The target is the Xcc1710-like domain-containing protein from Gammaproteobacteria.

Target sequence: MQLNQDTGEGHYQIRGYDKGSIQVNQKKISHSLIVTPDKLIDPWPPRSLAELHPSHFRDLLALHPSIILLGTGEQLVFPHPALLDVFYRENIGIEVMNNGAACRTYAVLMSEGRQVAAALLIAG

Starting minibinder sequence: DREEDREFARRVKARYAELAKKYGRESRKEKEYDLEAFLEAYKKIKEEVMAGMSEEDRRRYERLQGLFIGVPDILERYIFKNA

Co-folded model of the target and the binder:
Amino acid sequence: MQLNQDTGEGHYQIRGYDKGSIQVNQKKISHSLIVTPDKLIDPWPPRSLAELHPSHFRDLLALHPSIILLGTGEQLVFPHPALLDVFYRENIGIEVMNNGAACRTYAVLMSEGRQVAAALLIAG
Amino acid sequence: DREEDREFARRVKARYAELAKKYGRESRKEKEYDLEAFLEAYKKIKEEVMAGMSEEDRRRYERLQGLFIGVPDILERYIFKNA
Repeated sequence: MQLNQDTGEGHYQIRGYDKGSIQVNQKKISHSLIVTPDKLIDPWPPRSLAELHPSHFRDLLALHPSIILLGTGEQLVFPHPALLDVFYRENIGIEVMNNGAACRTYAVLMSEGRQVAAALLIAG
Repeated sequence: DREEDREFARRVKARYAELAKKYGRESRKEKEYDLEAFLEAYKKIKEEVMAGMSEEDRRRYERLQGLFIGVPDILERYIFKNA
């Protein structure tokens, strides 16, 4: 099939969101995911902040994003600081926010050509 | 120098907030707000913010883009009144 990967600066756009799902291009996703302009990881195993483990960030770190948006679900929940230590050691910016804010910020940053990654927790 | 950059960013964010409040008052009817409408509003407001800047300030804004990551939150707060 020809072009999910449309040309231009990026291919994976967040086009909408609601309580239990996020739309990436034409796909409605109801599991946790990682999305960048160039890559979509669906499903991403953790379904909540409580399930998040440092090993879950391995694929995200391998993408070398300039900024990470961690969407913690419908409500902003701050992770234990130790969970974020790997990002600080790698000098990668990370912003924690609810999923709606993460989707809006991703859309803005992608529209400006930024190397953004959104890691979004969905409880299902 | 960094204090000046933070002060510049604060003034620009205040301008974003001012314009978002105006936009929200004028378009108050969005029941079925979606991300596409948000992005369109963002682009219009940013365009007006940039139009009010000197060329020097526009270059400064571009250099300091990281300080404006929070602008989408500012705009969402005022553009669409869901409370």

Every structure and every effect on binding described here is a computed prediction rather than a measurement.

## Mutant 1: L35P

True or false: L35P would boost the binder's affinity for the target. False; predicted affinity goes down. Leu35, in the binder's second helix, nestles among the target's Ile14, Arg15, Arg104 and Ala107. Proline reaches only Arg15, so its short ring probably leaves this site underfilled. The starting sequence remains the working design, which is replaced only when a mutant improves on it.

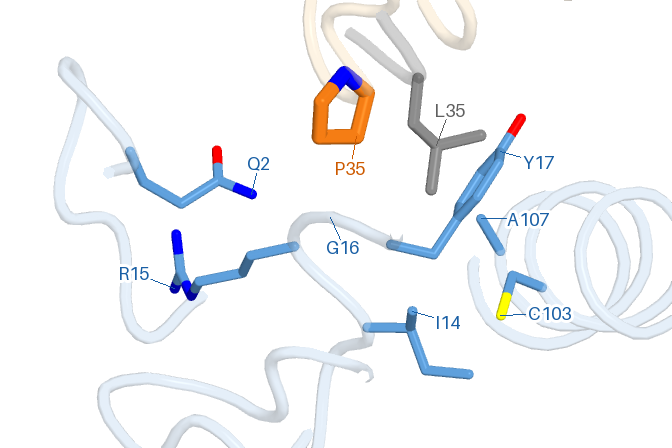
L35P is shown with the old side chain gray, the new one orange and target residues, including Ile14, Arg15 and Ala107, blue. In every panel, a dashed line is a polar contact in that particular model; only those that persist from model to model count as bonds in the text.

## Mutant 2: L35G+L39V+K43Y

Does L35G+L39V+K43Y improve binding to the target? No, it makes predicted binding far worse. The binder cannot be placed reliably on the target, so its new contacts are unknown. The edits strip away the Leu35 side chain, shorten Leu39, which lies against target Val108, and put a ring where Lys43 grazes target Ser111. Lost hydrophobic packing is a plausible cause, though no edit can be singled out.

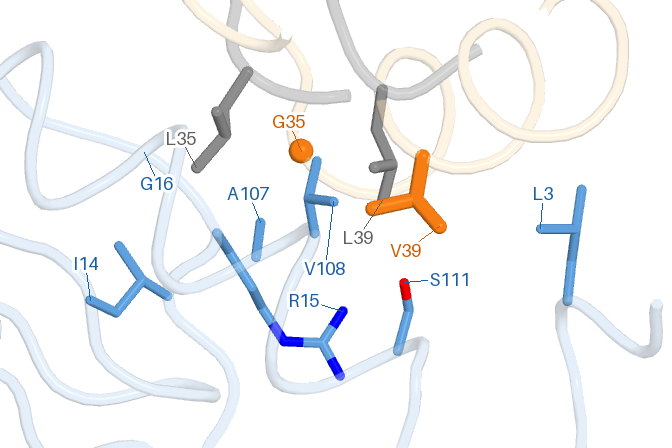
L35G and L39V are shown near target residues including Ile14, Arg15, Ala107 and Val108.

## Mutant 3: F38Y+L39I+Q65S

In what direction, if any, would F38Y+L39I+Q65S move binding to the target? Steeply downward, in the prediction. Binder Tyr38 keeps the phenylalanine's contact with target Arg104 and adds Val108, while Ile39 leaves target Val108 for Ala107. In the third helix, Ser65 only brushes target Arg114, as glutamine does, and Ile69 parts from target Leu109. The rearranged packing may fit less well, but the edits' separate shares are unknown.

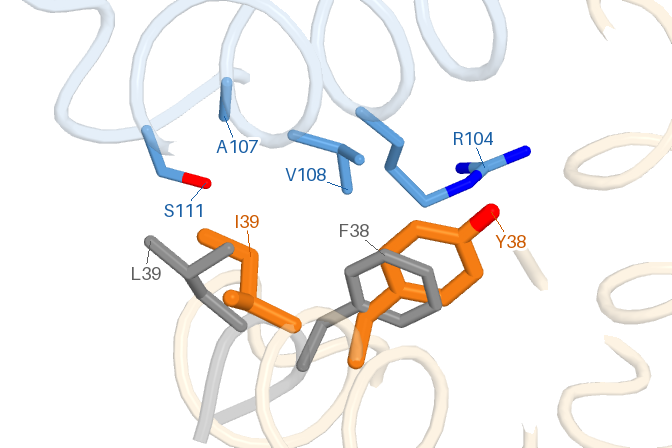
L39I and F38Y are shown with target Arg104, Ala107, Val108 and Ser111.

## Mutant 4: P72H

What's P72H likely to do to binding? It is predicted to diminish it greatly. Pro72, in the binder's third helix, rests against Thr105 and Val108 on a target helix, and histidine retains only Thr105. A larger, more polar ring seems poorly suited to a close approach to the valine's methyl groups.

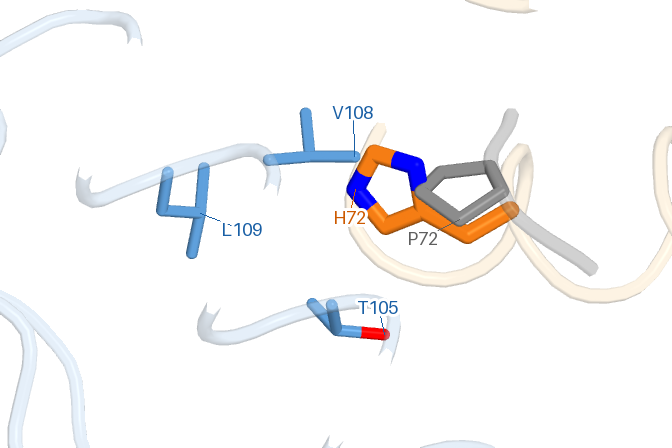
P72H is shown beside target Thr105, Val108 and Leu109.

## Mutant 5: L39E

Is the L39E variant a weaker or stronger partner for the target? Weaker, it appears from the prediction. The binder's Leu39 makes a hydrophobic contact with target Val108, whereas glutamate lies against Ala107 instead. A carboxylate is costly to take out of water, and these nonpolar neighbours probably offer little in return.

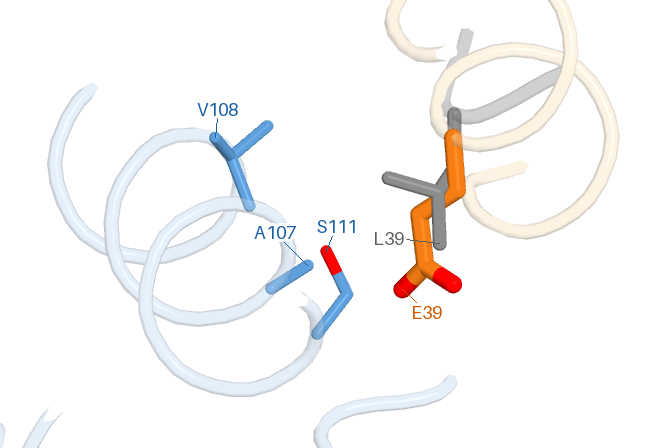
L39E is shown with target Ala107, Val108 and Ser111.

## Mutant 6: K46E

True or false: K46E would raise the binder's affinity. False; computed affinity falls. Lys46, in the binder's second helix, forms a salt bridge with target Glu112, and the edit leaves negative charges side by side. Binder Tyr42 also loses its hydrogen bond to Glu112. Repulsion and these losses apparently outweigh a new hydrogen bond from Lys43 to target Ser111 and a new contact between Asp73 and target Ala101.

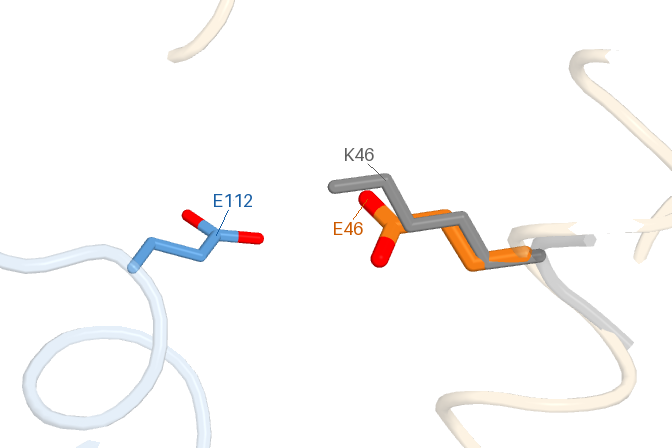
K46E is shown next to target Glu112.

## Mutant 7: P72I

Does P72I improve binding to the target? No, modelled binding gets worse. Isoleucine keeps the proline's contacts with target Thr105 and Val108 and adds Arg104. Along the same helix, Gln65 meets target Ile67, and Ile69 trades target Leu109 for Met97. These contacts do not readily explain the decline. Since histidine fares badly too, proline's compactness or its effect on the helix shape may matter.

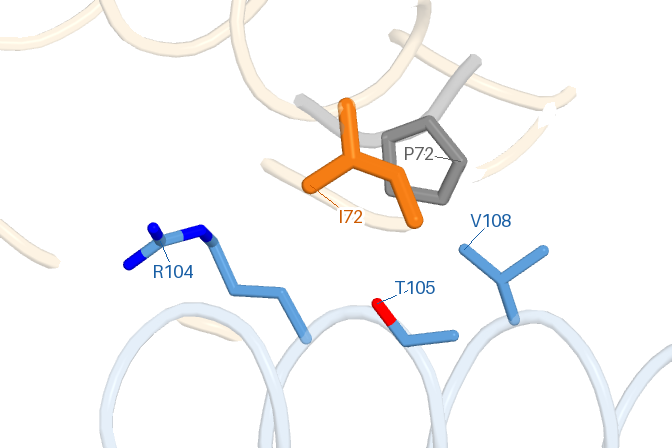
P72I is shown against target Arg104, Thr105 and Val108.

## Mutant 8: Y33N+Q65R

Which way, if either, would Y33N+Q65R move binding? Upward, by the prediction. Tyr33, in a binder loop, only skims target Tyr17 and Arg104, while the smaller asparagine settles against Tyr17. Arg65 lies along target Arg114, which glutamine hardly reaches. That brings like charges close, although arginines can stack their flat ends despite the repulsion. Either closer contact could account for the gain, and both edits enter the working design.

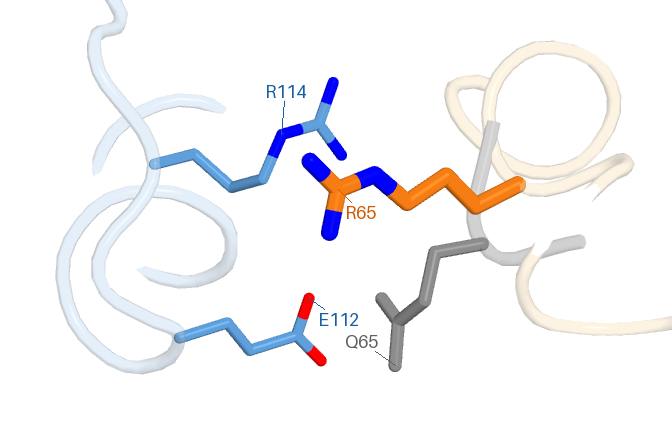
Q65R is shown with target Glu112 and Arg114.

## Mutant 9: E36D

What's E36D likely to do to binding? Enhance it, the prediction says. The binder's Glu36 has no lasting partner, but aspartate forms a salt bridge with target Arg15. Neighbouring Leu35 gains a backbone-to-backbone hydrogen bond with Arg15 and contacts with Gly16 and Tyr17 on that target strand. Leu35 gives up target Ala107, and binder Glu76 loses a salt bridge to target Arg104. The shorter acid may draw the second helix closer to the strand. E36D is carried forward.

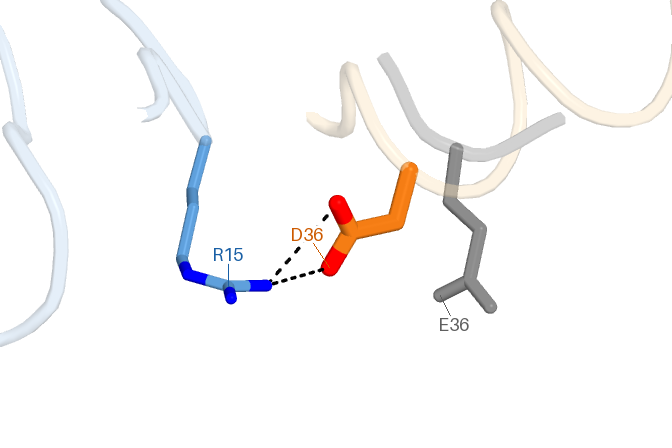
E36D is shown beside target Arg15.

## Mutant 10: Y42L+D73I+F80E

Is the Y42L+D73I+F80E variant a weaker or stronger partner? Much weaker, as modelled, and no dependable bound arrangement emerges. In the working design, Tyr42 touches target Val108 and hydrogen-bonds to Glu112, Asp73 pairs with target Arg104, and Phe80 sits at the interface's fringe. Leucine and isoleucine cannot supply those polar bonds, which may explain the result, though the edits are not tested apart.

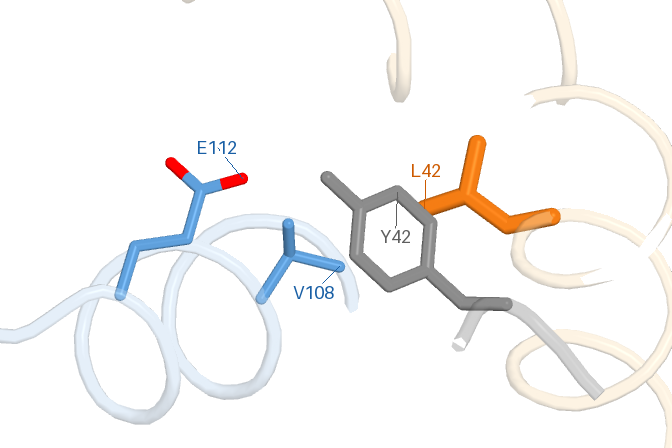
Y42L is shown with target Val108 and Glu112.

## Mutant 11: D73E

True or false: D73E would boost affinity for the target. False; expected affinity drops. Binder Asp73 forms a salt bridge with target Arg104, but the longer glutamate lies against Ala101 instead. Although binder Glu76 regains its bridge to Arg104, Leu35 loses its backbone bond to target Arg15, Ile69 leaves target Thr105, and Pro72 leaves Arg104. In this setting, the extra length seems to shift how the binder sits.

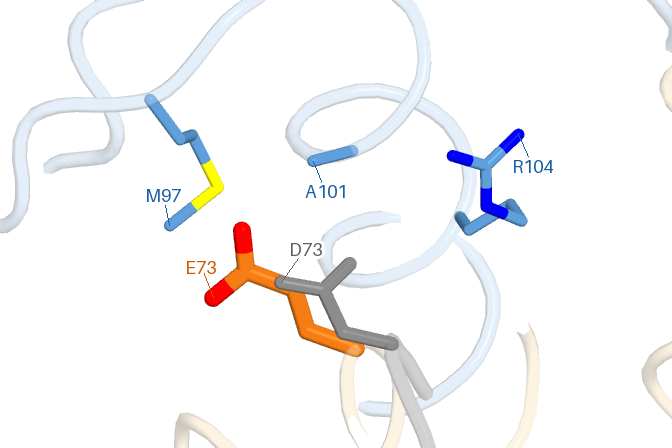
D73E is shown near target Met97, Ala101 and Arg104.

## Mutant 12: R6E

Does R6E improve binding to the target? No, it is predicted to be roughly neutral. Position 6 lies in the binder's first helix, and neither arginine nor glutamate holds a contact with the target there. That is presumably why even a charge reversal matters so little. The working design keeps Arg6.

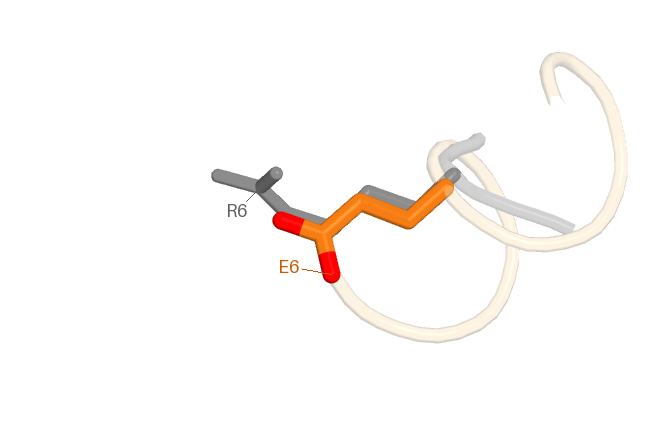
R6E is shown with no target residue near enough to draw.

## Mutant 13: L35K+K43N

In what direction, if any, would L35K+K43N move binding? Sharply downward, as computed, with no trustworthy placement of the binder. In the working design, Leu35 is enclosed by the target's Ile14, Arg15, Gly16, Tyr17, Cys103 and Arg104, while Lys43 scarcely meets target Ser111. Lysine at 35 would bring a positive charge into a snug site flanked by arginines. That makes it the likelier cause, though K43N may contribute.

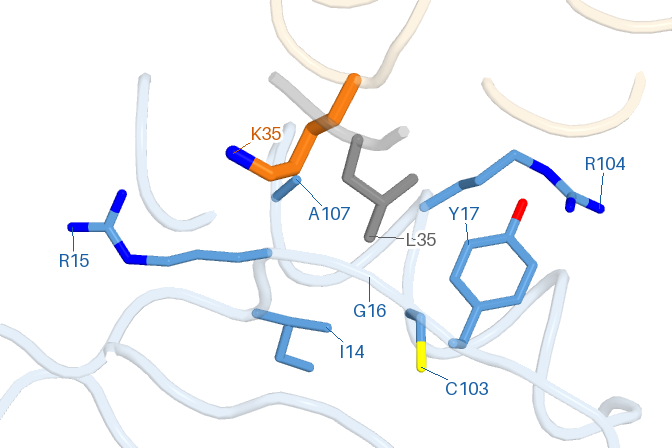
L35K is shown among target residues including Ile14, Arg15, Tyr17, Cys103 and Arg104.

## Mutant 14: Y42F+K46R

What's Y42F+K46R likely to do to binding? Diminish it, according to the prediction. Binder Phe42 still touches target Val108 but, lacking the hydroxyl, no longer bonds to Glu112. Arg46 preserves the salt bridge to Glu112 and adds a hydrogen bond to target Ser111. Elsewhere, Asp73 gains target Ala101 and Ile69 loses target Thr105. The missing hydroxyl is a reasonable suspect, but the paired edits leave this unproven.

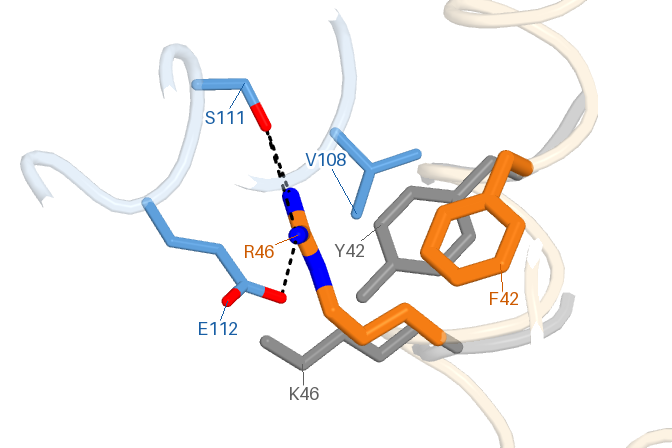
Y42F and K46R are shown with target Val108, Ser111 and Glu112.

## Mutant 15: E76F

Is the E76F variant a weaker or stronger partner for the target? Stronger, it appears from the model. Both the old and new side chains lie against target Arg104 from the binder's third helix. An aromatic ring offers arginine a broad face and a possible cation–π interaction, which may explain the gain even as Asp73 loses its bridge to Arg104 and Ile69 leaves target Thr105. E76F joins the working design.

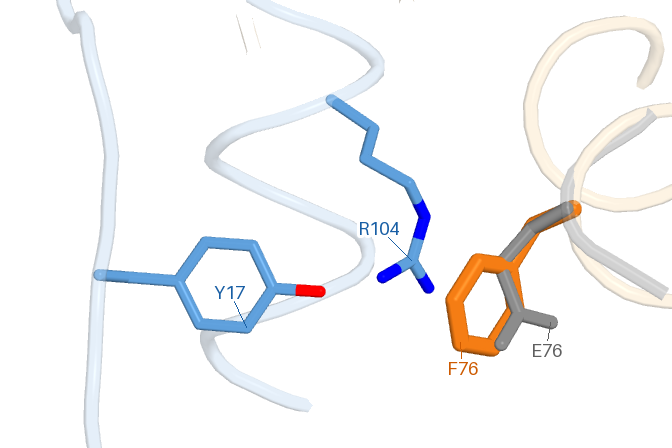
E76F is shown beside target Tyr17 and Arg104.

## Mutant 16: L35P

True or false: L35P would boost affinity in the current working design. False; modelled affinity declines. Proline stays against target Arg15, Gly16 and Tyr17 but loses Ile14, Cys103 and Arg104. The backbone bond to Arg15 disappears, as does binder Asn33's hydrogen bond to the Tyr17 backbone. Proline again seems too short for the site, and its constrained backbone, which has no amide hydrogen, may hinder bonding. A restored bridge from binder Asp73 to Arg104 does not compensate.

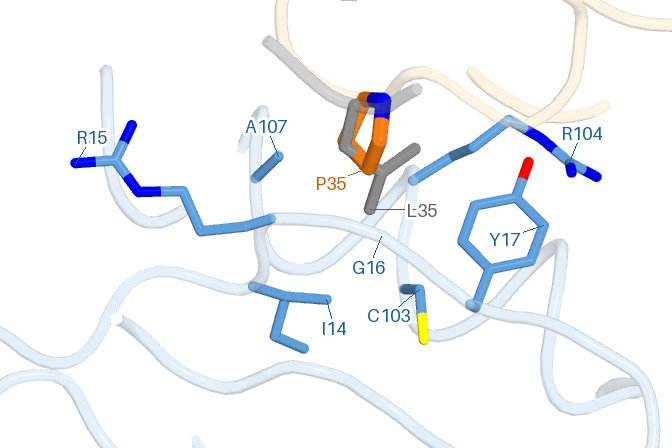
L35P is shown among target residues including Ile14, Arg15, Gly16, Tyr17 and Arg104.

## Mutant 17: V71A

Does V71A improve binding to the target? No, it makes predicted binding worse. Neither valine nor alanine at this third-helix position keeps in touch with the target, so the contacts do not explain the result. Val71 might support the binder's own fold next to Pro72, and it is retained.

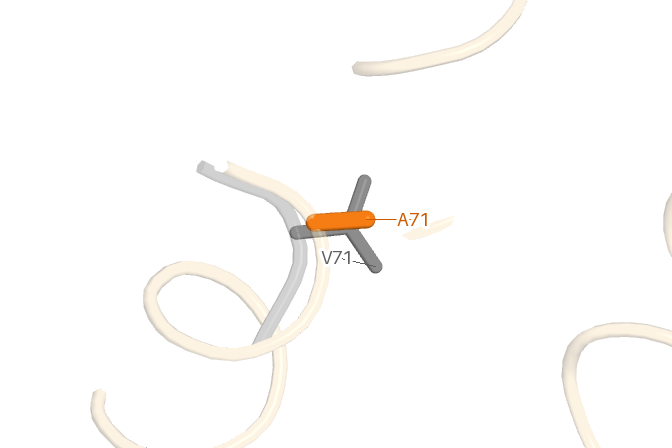
V71A is shown with no target residue close enough to include.

## Mutant 18: A41V+G66N+D73E

Which way, if either, would A41V+G66N+D73E move binding? Upward, in the computation. Binder Val41, like alanine, has no lasting target contact. Asn66 adds a hydrogen bond to target Arg114 where glycine offers none. Glu73 touches target Ala101 and forms a salt bridge with Arg104, while Ile69 loses target Glu95 and Leu109.

In mutant 11, D73E breaks an existing bridge; here, with Phe76 present, it replaces an unengaged aspartate and creates one. Its value may therefore depend on its neighbours, though it cannot be credited alone. All three edits are kept.

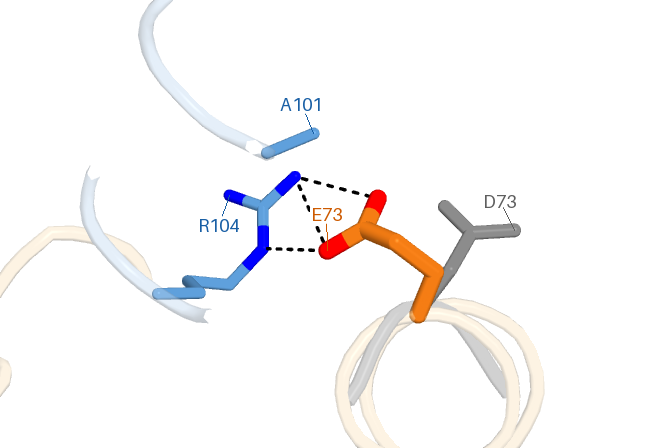
D73E is shown with target Ala101 and Arg104.

## Mutant 19: F38H+R65M

What's F38H+R65M likely to do to binding? It is expected to diminish it greatly. Binder His38 still lies against target Arg104, and Met65 still meets target Arg114 while removing a like-charge pairing, so the contacts leave the large drop unexplained. Histidine may be a poorer cover for Arg104 than the larger, less polar phenylalanine, but either edit could be responsible.

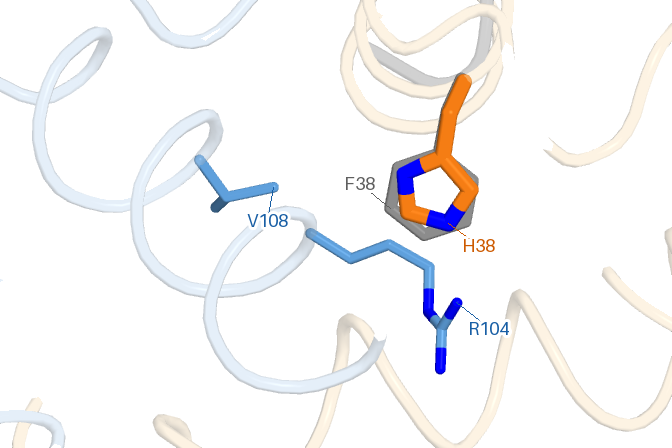
F38H is shown near target Arg104 and Val108.

## The best design

The best design is mutant 18, which carries Y33N+E36D+A41V+Q65R+G66N+D73E+E76F. It is predicted to bind far better than the start, and its interface is modelled with confidence.

Final sequence: DREEDREFARRVKARYAELAKKYGRESRKEKENDLDAFLEVYKKIKEEVMAGMSEEDRRRYERLRNLFIGVPEILFRYIFKNA

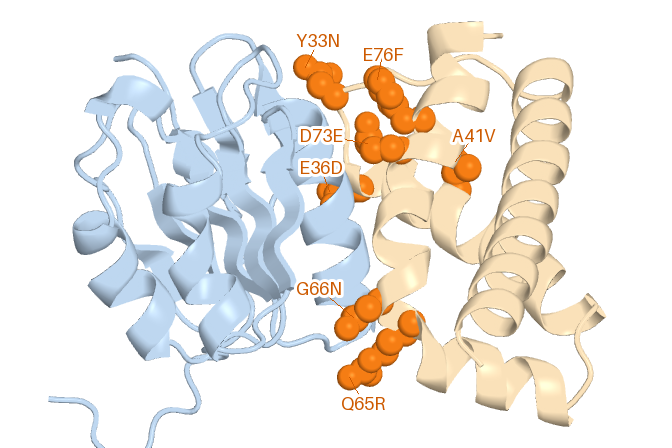
The final complex is shown with the target pale blue, the binder pale orange and the side chains that differ from the start as orange spheres.

## What does this target want from a binder?

The predictions favor a nonpolar centre supplied by the binder's second and third helices. Leu35 fills the site between the target's Ile14 to Tyr17 stretch and its Cys103 and Arg104. Leu39 and compact Pro72 cover target Val108, while the rings of Phe38 and Phe76 lie against target Arg104.

Around that centre, they favor polar partners of suitable reach: Asp36 for target Arg15, Tyr42 and Lys46 for target Glu112, and, alongside Phe76, Glu73 for target Arg104. Asn33 bonds to the backbone of target Tyr17, and Arg65 and Asn66 meet target Arg114, though these residues, like Glu73, are favored only as parts of combined edits.

The predictions argue against proline at binder position 35, acids at 39 or 46, bulkier residues at 72 and alanine at 71. With less certainty, because other edits accompany them, they also discourage glycine or lysine at 35, replacing Phe38 and removing the hydroxyl of Tyr42.